Designing a minibinder against plastocyanin

This site asks a binder to handle two kinds of chemistry at once. Part of it is crowded with carboxylates, which are costly to pull out of water, while the neighbouring loops offer prolines, glycines and alanines, with little to grip beyond shallow nonpolar surface and backbone. The target is plastocyanin, the copper electron carrier of photosynthesis in green plants, and the binder is a helical protein of 94 residues. Every structure and binding outcome here is computed, and none is measured.

Target sequence: AQIVKLGGDDGSLAFVPSKISVAAGEAIEFVNNAGFPHNIVFDEDAVPAGVDADAISYDDYLNSKGETVVRKLSTPGVYGVYCEPHAGAGMKMTITVQ

Starting binder: QNNYKEKIKILQKINYLKYTLFPYPGGYGYPKEAFKRFSKFSKKKIEKAGERLEKQMRKFLEKHPIFSEEEIEREIEEYRRFRREFMREWERRN

The two are predicted to dock like this:
């Protein structure tokens, strides 16, 4: 499983790491870490054709350290993801599914 | 009850979220670059973000029994006015 921190250990408003490659169906574990609240919004303008960004997003706010959201992405391609409350701060990542 | 200082701390968290999500161009607390990043969002994305923040604000305030239901509704209505003002400015620029 690929682990992605929501917020760096230093409190930075970032996905850590901010770029990952995973196999189709490989589990991605988003772990709320620091600088919360966060959410996990897949960018409807930056997902593979046929992927429902809203359906795979976790739009509720994660407010506590250690909260975990798991996603498995089956469609190969490049997925853009951002933290909505911190989008202006540039909190985004890229997931490549092979 | 007179929990004024505690209420201020809670409301400061909400103000942080409002201005982090909706950076005003040239406003205090956000660099020009932050507004540039957010202004590339479609109207749909901005409206969804605003609705989600409203829901989270209500949930957050409801966890703190020092706020009456009337106080919570006033905060939500003030946020709705803030969001409408932001959208007017955003539309003027886009």
């Amino acid at each position: 499983a690929q682990i992605v921190k929501l917020g760096g250990d230093d409190g930075s408003l970032a996905f850590v790491p901010s770029k990952i490659s995973v196999a189709a169906g490989e589990a991605i574990e988003f772990v709320n870490n620091a600088g919360f609240p966060h959410n996990i919004v897949f960018d409807e303008d930056a997902v593979p054709a046929g992927v429902d960004a809203d359906a795979i997003s976790y739009d509720d706010y994660l407010n506590s350290k250690g909260e975990t959201v798991v996603r498995k992405l089956s469609t190969p391609g490049v997925y853009g993801v951002y933290c909505e409350p911190h989008a202006g701060a540039g909190m985004k990542m890229t997931i490549t599914v092979q | 009850q007179n929990n004024y200082k505690e209420k201020i701390k809670i409301l400061q968290k909400i103000n942080y979220l409002k201005y982090t999500l909706f950076p005003y161009p040239g406003g205090y607390g956000y660099p020009k670059e932050a507004f540039k990043r957010f202004s590339k969002f479609s109207k749909k994305k901005i409206e969804k973000a605003g609705e989600r923040l409203e829901k989270q604000m209500r949930k957050f305030l409801e966890k703190h029994p020092i706020f009456s239901e009337e106080e919570i509704e006033r905060e939500i209505e003030e946020y709705r006015r803030f969001r409408r003002e932001f959208m007017r400015e955003w539309e003027r620029r886009n």

At the start, the binder's first helix lies along target P37, E84 and H86, its second meets target G88 to G90, and its third faces target Y61 and the acids D43, E44, D45, D54, D59 and E84. Each round edits the template, meaning the best design so far, and is judged against it. All edits are in the binder.

Round 1. Under L21→W/K44→Q/R52→K, interaction with the target is predicted to be strongly disfavoured. The variant cannot be placed reliably, so only the old contacts offer clues. L21 rests against target E84, K44 pairs with target E44, and R52 bridges target D59 and E84. A bulky indole, a lost charge and a lost guanidinium could each disturb that arrangement.

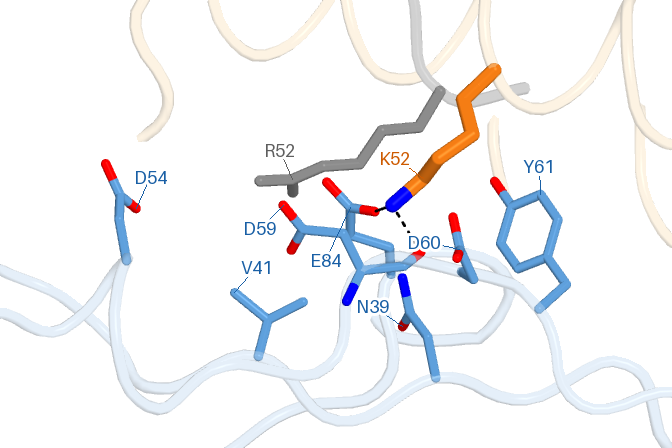
R52→K near target D54, D59 and E84, with the old side chain gray, the new one orange and target residues blue, as in all the close-ups. Throughout, dashed lines are the polar contacts of just the one model drawn; the text follows the consensus of the predictions, so the two can differ.

Round 2. The R37→P/K45→E/K48→E/R81→E variant, modelled with the target, is seemingly a much weaker binder. No dependable pose emerges. In the third helix, K45 pairs with target D43 and D45, and K48 with target E44 and D54, so glutamates would probably turn attraction into repulsion. Proline also removes the side chain that hydrogen-bonds to the target's G88 backbone and may strain the second helix. R81 has no lasting target contact.

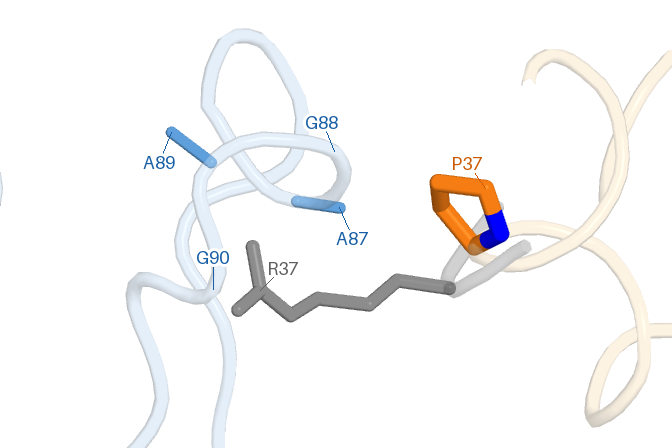
R37→P beside target A87 to G90, with the variant laid onto the template's pose.

Round 3. The grip of R37→G/K44→M/R52→M/L53→M on the target is predicted to loosen sharply. Its position is again uncertain. Methionine has roughly the reach of K44 and R52 but cannot replace their salt bridges. Glycine strips away the side chain covering target G88 to G90, and the L53 edit alters the contact with target Y61.

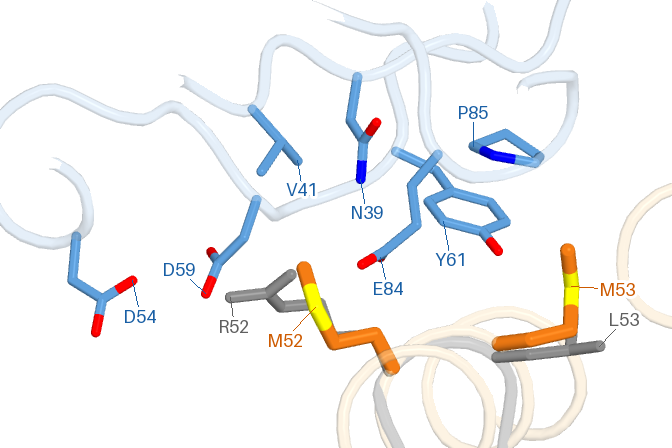
R52→M/L53→M near target D59, Y61 and E84, with the variant laid onto the template's pose.

Round 4. Introducing K13→Y/L21→V/R37→E increases the predicted affinity. On the first helix, Y13 hydrogen-bonds to target N63 where lysine had no steady partner, and the smaller V21 sits against target P85 instead of E84, a plausible home for a nonpolar group. E37 gives up arginine's hydrogen bond but still touches target G88 and G90, and binder F38 gains target A87. No single edit can be credited, and all three enter the template.

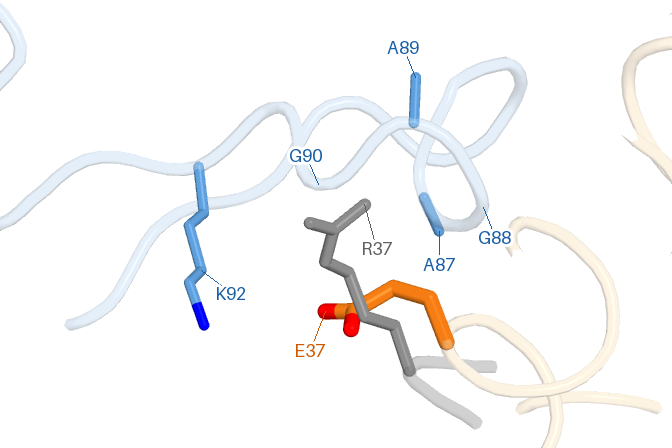
R37→E beside target A87 to G90 and K92.

Round 5. In the models, F41→M/Q56→N appears to boost binding. M41, in the loop before the third helix, keeps target A87 but leaves Y82. N56 loses glutamine's hydrogen bond to target D60, while still touching it and bonding to the target's Y61 backbone. Binder K55 gains salt bridges to target D59 and D60, which may outweigh the contacts that binder A34 and F38 lose. Both edits are carried forward.

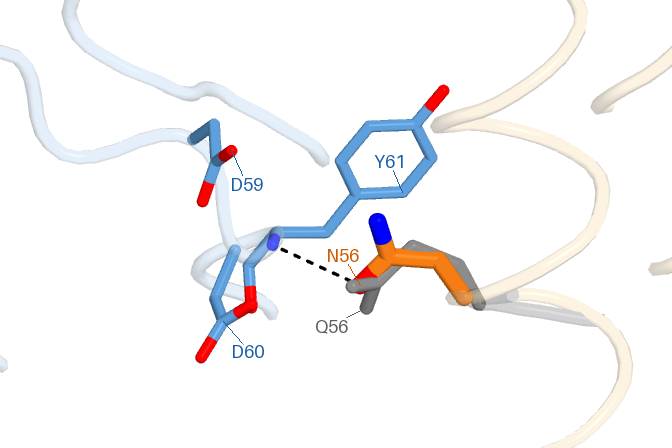
Q56→N beside target D59, D60 and Y61.

Round 6. M41→K/R52→K: a much worse binder, by prediction. K41 only grazes target Y82 and A87, where methionine made a proper nonpolar contact with A87. K52 still pairs with target D59 and E84 but misses D54, which arginine also reaches in this template. Binder Y16 gains a hydrogen bond to target H86, but E37 leaves target G88 and G90 and K55 loses target D59, so the changes spread well beyond the edited sites.

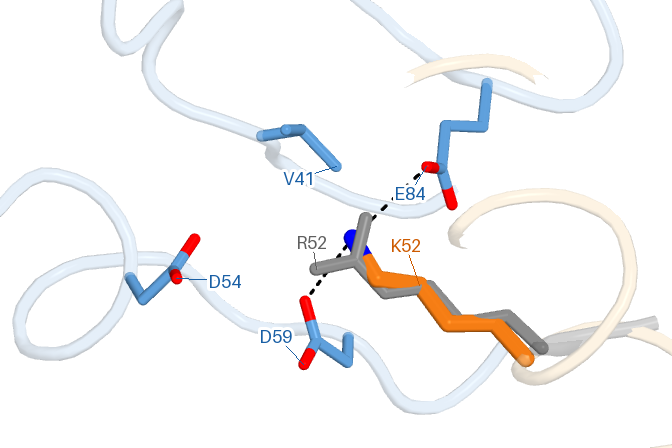
R52→K among target V41, D54, D59 and E84.

Round 7. With Y13→Q/E37→Q/K45→R/N56→M, interaction with the target is expected to be disfavoured. The binder shifts position. Q13 lacks tyrosine's hydrogen bond to target N63, and Q37 moves from target G88 and G90 to A87. R45 trades the salt bridges with target D43 and D45 for a hydrogen bond to Y82. M56 touches target Y61 but has no amide to bond with its backbone. New contacts with target P85 and G88 apparently do not make up for these losses.

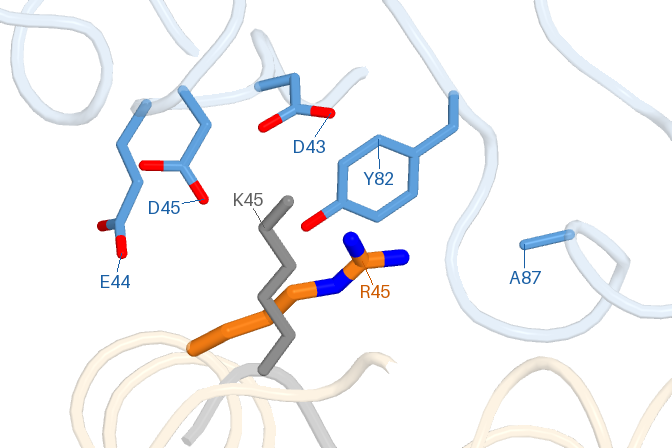
K45→R near target D43, D45 and Y82.

Round 8. Modelled in complex, Y16→F/E37→D looks like a far weaker binder. Both edits are chemically modest. Removing the hydroxyl of Y16 costs its hydrogen bond to the target's F36 backbone, leaving a ring that only skims target F36 and P37. Aspartate keeps the charge at 37 but hardly reaches target G88 and loses G90, so length may matter there.

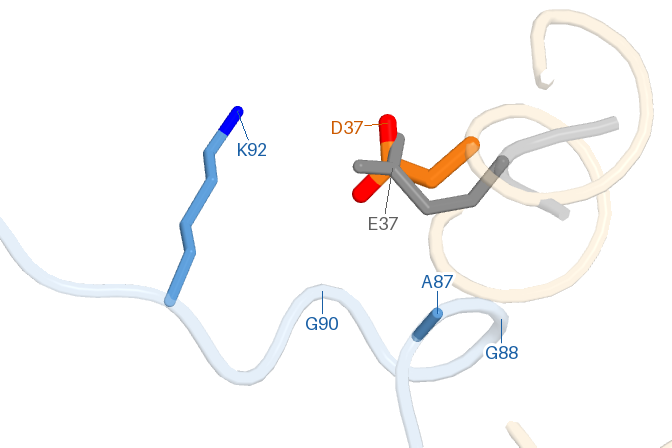
E37→D beside target A87, G88, G90 and K92.

Round 9. The hold of E37→G/R52→K/N56→Q on the target is computed to slacken greatly. There is no trustworthy complex to inspect. Glycine removes the side chain lying over target G88 and G90, lysine replaces the arginine spanning target D54, D59 and E84, and glutamine lengthens the amide next to target Y61. Their separate costs are unknown.

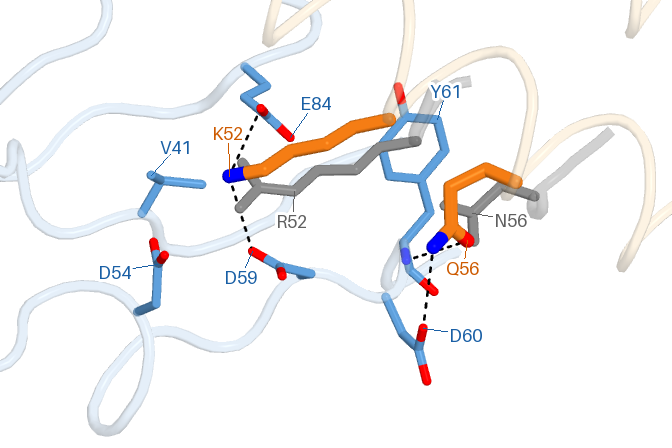
R52→K/N56→Q near target D54, D59, D60, Y61 and E84.

Round 10. Putting A34→G/K45→L/R52→E into the binder greatly decreases its predicted affinity. The model finds no convincing placement. A34, in a loop, has only a marginal contact with target G88. The likelier trouble is charge, since leucine cannot pair with target D43 and D45, and E52 would bring a carboxylate among target D54, D59 and E84.

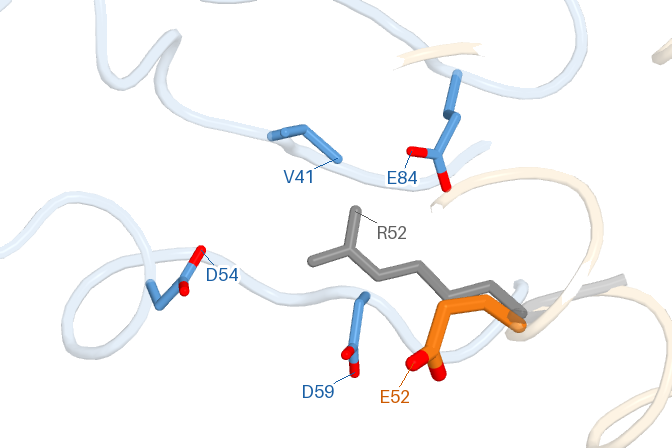
R52→E among target D54, D59 and E84, with the variant laid onto the template's pose.

Round 11. Going by the prediction, V21→I/K59→H severely compromises binding. I21 meets target P85 just as valine does, whereas the shorter, mostly neutral H59 loses lysine's salt bridge to target D60. Binder K55 also loses target D59, E37 loses target G90, and M41 loses target A87. The missing charge may contribute, but the local changes do not fully explain so large a drop.

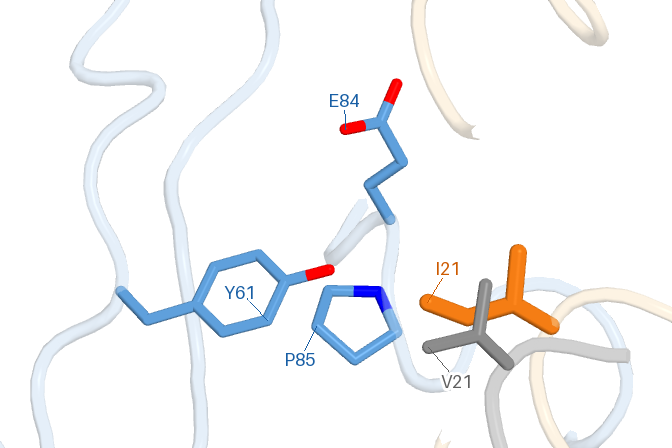
V21→I near target Y61, E84 and P85.

Round 12. E37→K/K45→E/L53→E: a far poorer binder in the calculation. Its docking is unresolved. E45 would face target D43 and D45 with like charge, and E53 puts an acid where leucine meets the ring of target Y61. Both seem poor matches, and they obscure whatever K37 does beside target G88 and G90.

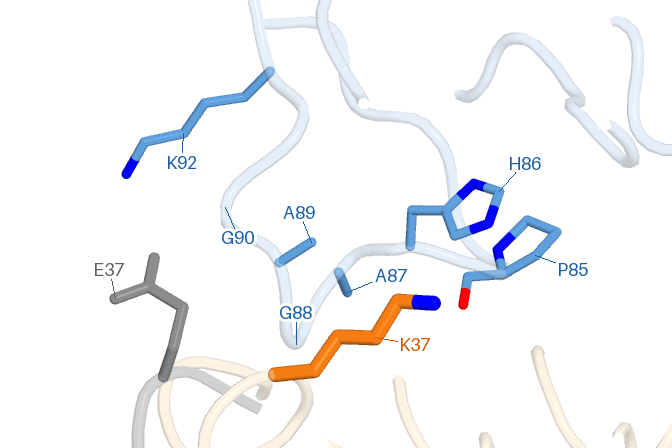
E37→K near target G88, G90 and K92, with the variant laid onto the template's pose.

Round 13. Under L17→V/F60→L, interaction with the target is predicted to be favoured. V17 keeps leucine's contact with target P37, and L60 just brushes target N63, where phenylalanine had no stable contact. Binder Y13 now also leans against target N63, although R52 loses its bridge to target D54. Smaller side chains may let the helices settle more snugly, but the contacts say little. Both edits join the template.

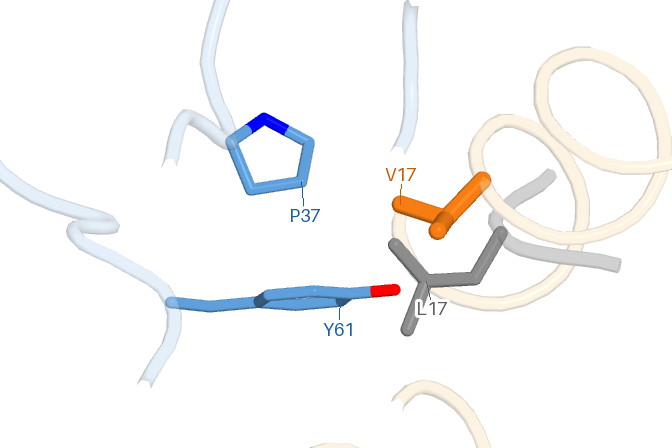
L17→V beside target P37 and Y61.

Round 14. The A34→G/F35→Y/R52→H/L53→Y variant is modelled as a stronger binder. G34 and Y35 keep their predecessors' contacts with target G88 and A89. H52 still lies against target D59 and E84, but exchanges arginine's salt bridges for a hydrogen bond to E84, so a salt bridge here is evidently dispensable. Y53 makes real contact with target Y61, which leucine by now hardly touches. Binder V17 also reaches target Y61, and T20 bonds to the target's P85 backbone. A closer fit plausibly explains the gain, and all four edits are kept.

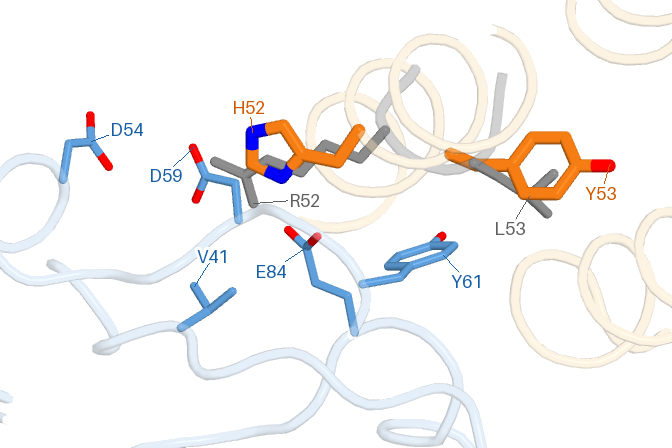
R52→H/L53→Y near target D59, Y61 and E84.

Round 15. The grip of K44→F/K45→L on the target is expected to weaken greatly. F44 still touches target E44 but cannot form lysine's salt bridge. L45 loses the bridge to target D43 and most of the contact with Y82. With no other contact changes evident, this is fairly direct evidence that the acidic patch prefers these lysines, taken as a pair, to hydrophobic residues.

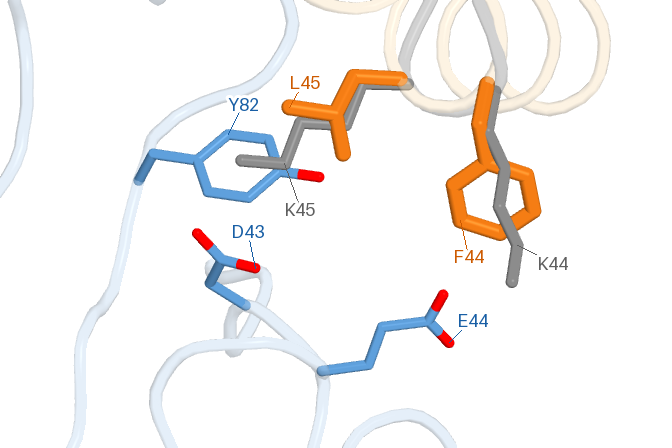
K44→F/K45→L beside target D43, E44 and Y82.

Round 16. Introducing V17→L/E37→R/H52→R lowers the computed affinity by a large margin. All three restore starting residues, and the binder moves on the target. L17 keeps target P37 but loses Y61. R37 slides to target A87, giving up the backbone hydrogen bond to G88 and the contacts from G88 to G90. R52 regains a salt bridge to target E84, yet binder T20 comes off target H86 and Y35 off target G88. These longer side chains may no longer fit the revised interface.

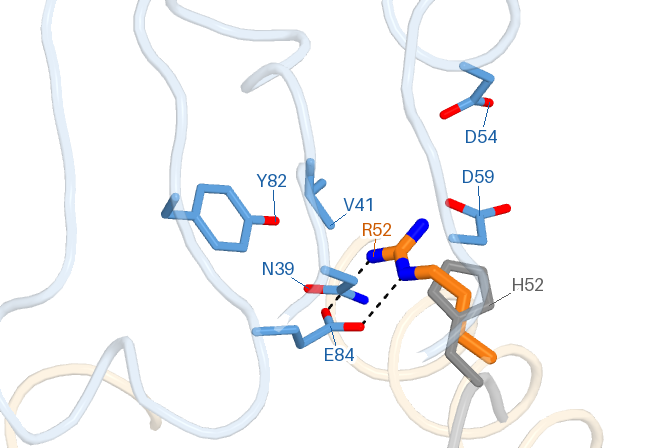
H52→R near target V41, D59 and E84.

Round 17. In the prediction, T20→M/H52→K/N56→I appears to damage binding badly. M20 still touches target H86 but lacks the hydroxyl that bonds to the target's P85 backbone. I56 likewise cannot bond to the target's D59 and Y61 backbone, and binder E37 loses its backbone bond to target G88. Meanwhile K52 forms salt bridges with target D59 and E84, binder K48 with target E44, and E37 with target K92. Extra ion pairs seem a poor substitute for the backbone hydrogen bonds.

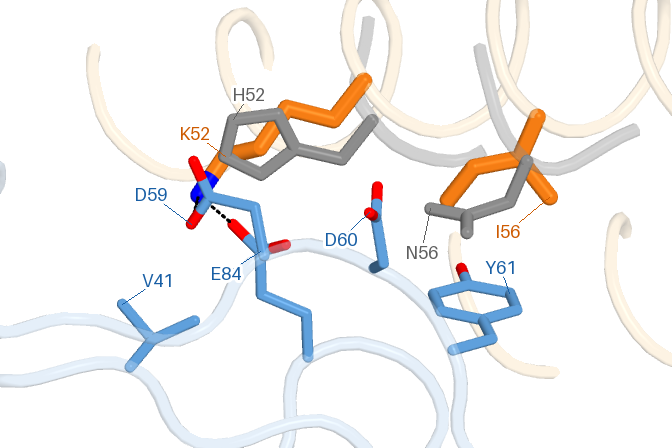
H52→K/N56→I near target D59, D60, Y61 and E84.

Round 18. F38→L/K48→E/A49→L: a much weaker predicted binder. L38 loses the main-chain hydrogen bond to target G88. E48 gives up lysine's bridge to target D54 and sits near the like charge of target E44. L49 still meets target E84, but its bulk may hold the helices away, which would fit binder V17 losing target Y61 and T20 losing target P85 and H86.

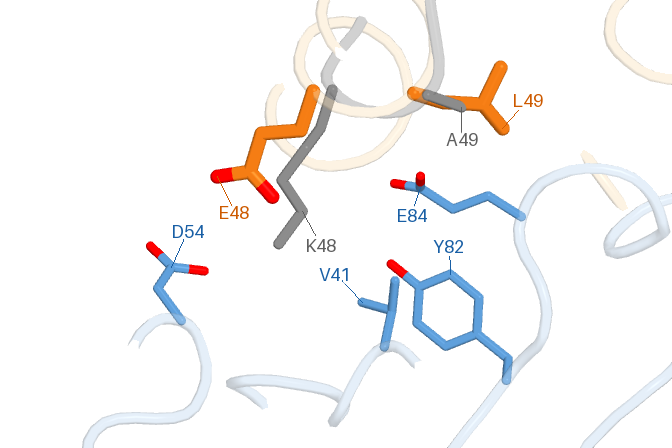
K48→E/A49→L near target D54, Y82 and E84.

Round 19. With Y35→E/N56→Q, interaction with the target is predicted to be heavily disfavoured. E35 keeps target G88 and hydrogen-bonds to the A89 backbone, but no longer covers A89 with a ring. Q56 retains the bond to the target's Y61 backbone and swaps the one to the D59 backbone for one to D60. Binder Y13 loses target P37, and T20 loses target H86. Lost packing is a possible cause, though the contacts only partly account for the size of the effect.

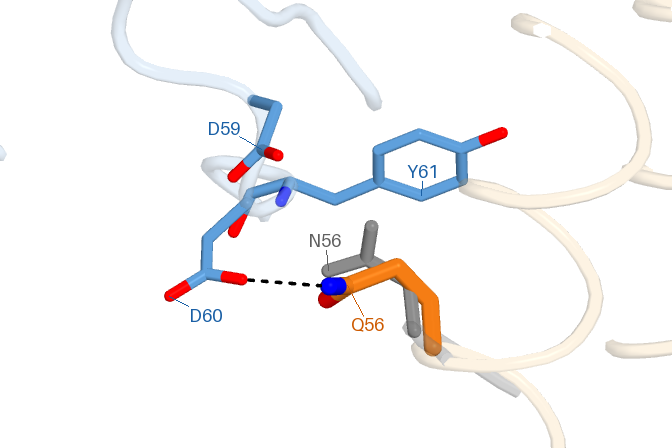
N56→Q beside target D59, D60 and Y61.

The best design is the template from round 14, which combines the edits of rounds 4, 5, 13 and 14. It is predicted to bind far better than the starting design, and its interface is modelled with confidence.

Final binder: QNNYKEKIKILQYINYVKYTVFPYPGGYGYPKEGYKEFSKMSKKKIEKAGEHYEKNMRKLLEKHPIFSEEEIEREIEEYRRFRREFMREWERRN

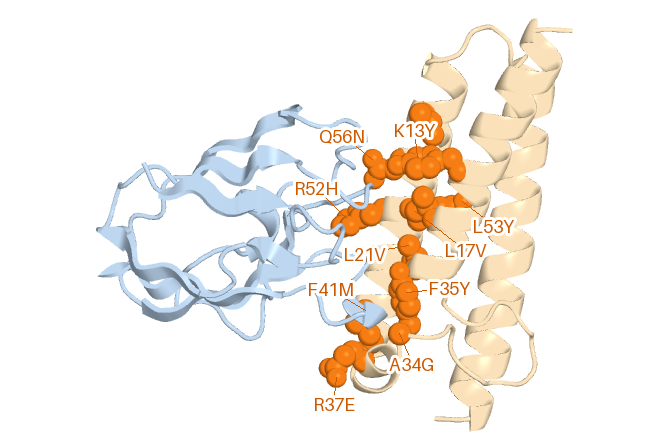
The final complex, with the target pale blue, the binder pale orange and side chains that differ from the start shown as orange spheres.

Every round changes several residues, so the preferences at single positions remain inferences. Facing the target's acids, the predictions favour lysines on the third helix: binder K44 for target E44, K45 for D43, K48 for D54, and K55 and K59 for D60. Every variant that puts an acidic or hydrophobic residue at 44, 45 or 48 does much worse. Positive charge is not needed throughout, however, since the best design meets target E84 with H52 and the small A49.

Elsewhere the predictions favour close shape matching and hydrogen bonds to the target's backbone. That means compact valines at binder 17 and 21 against target P37 and P85, tyrosine at 13 for target N63, and tyrosine at 53 against target Y61. Short polar side chains suit 20 and 56, with threonine bonding to the target's P85 backbone and asparagine to that of D59 and Y61. Over target A87 to G90, the favoured set is an aromatic ring at 35, glutamate at 37, phenylalanine at 38 and methionine at 41, with the binder's main chain bonding to target G88.

The models argue against placing carboxylates opposite the target's acids, against adding bulk at binder 17, 21 or 49, and against giving up backbone hydrogen bonds for extra salt bridges.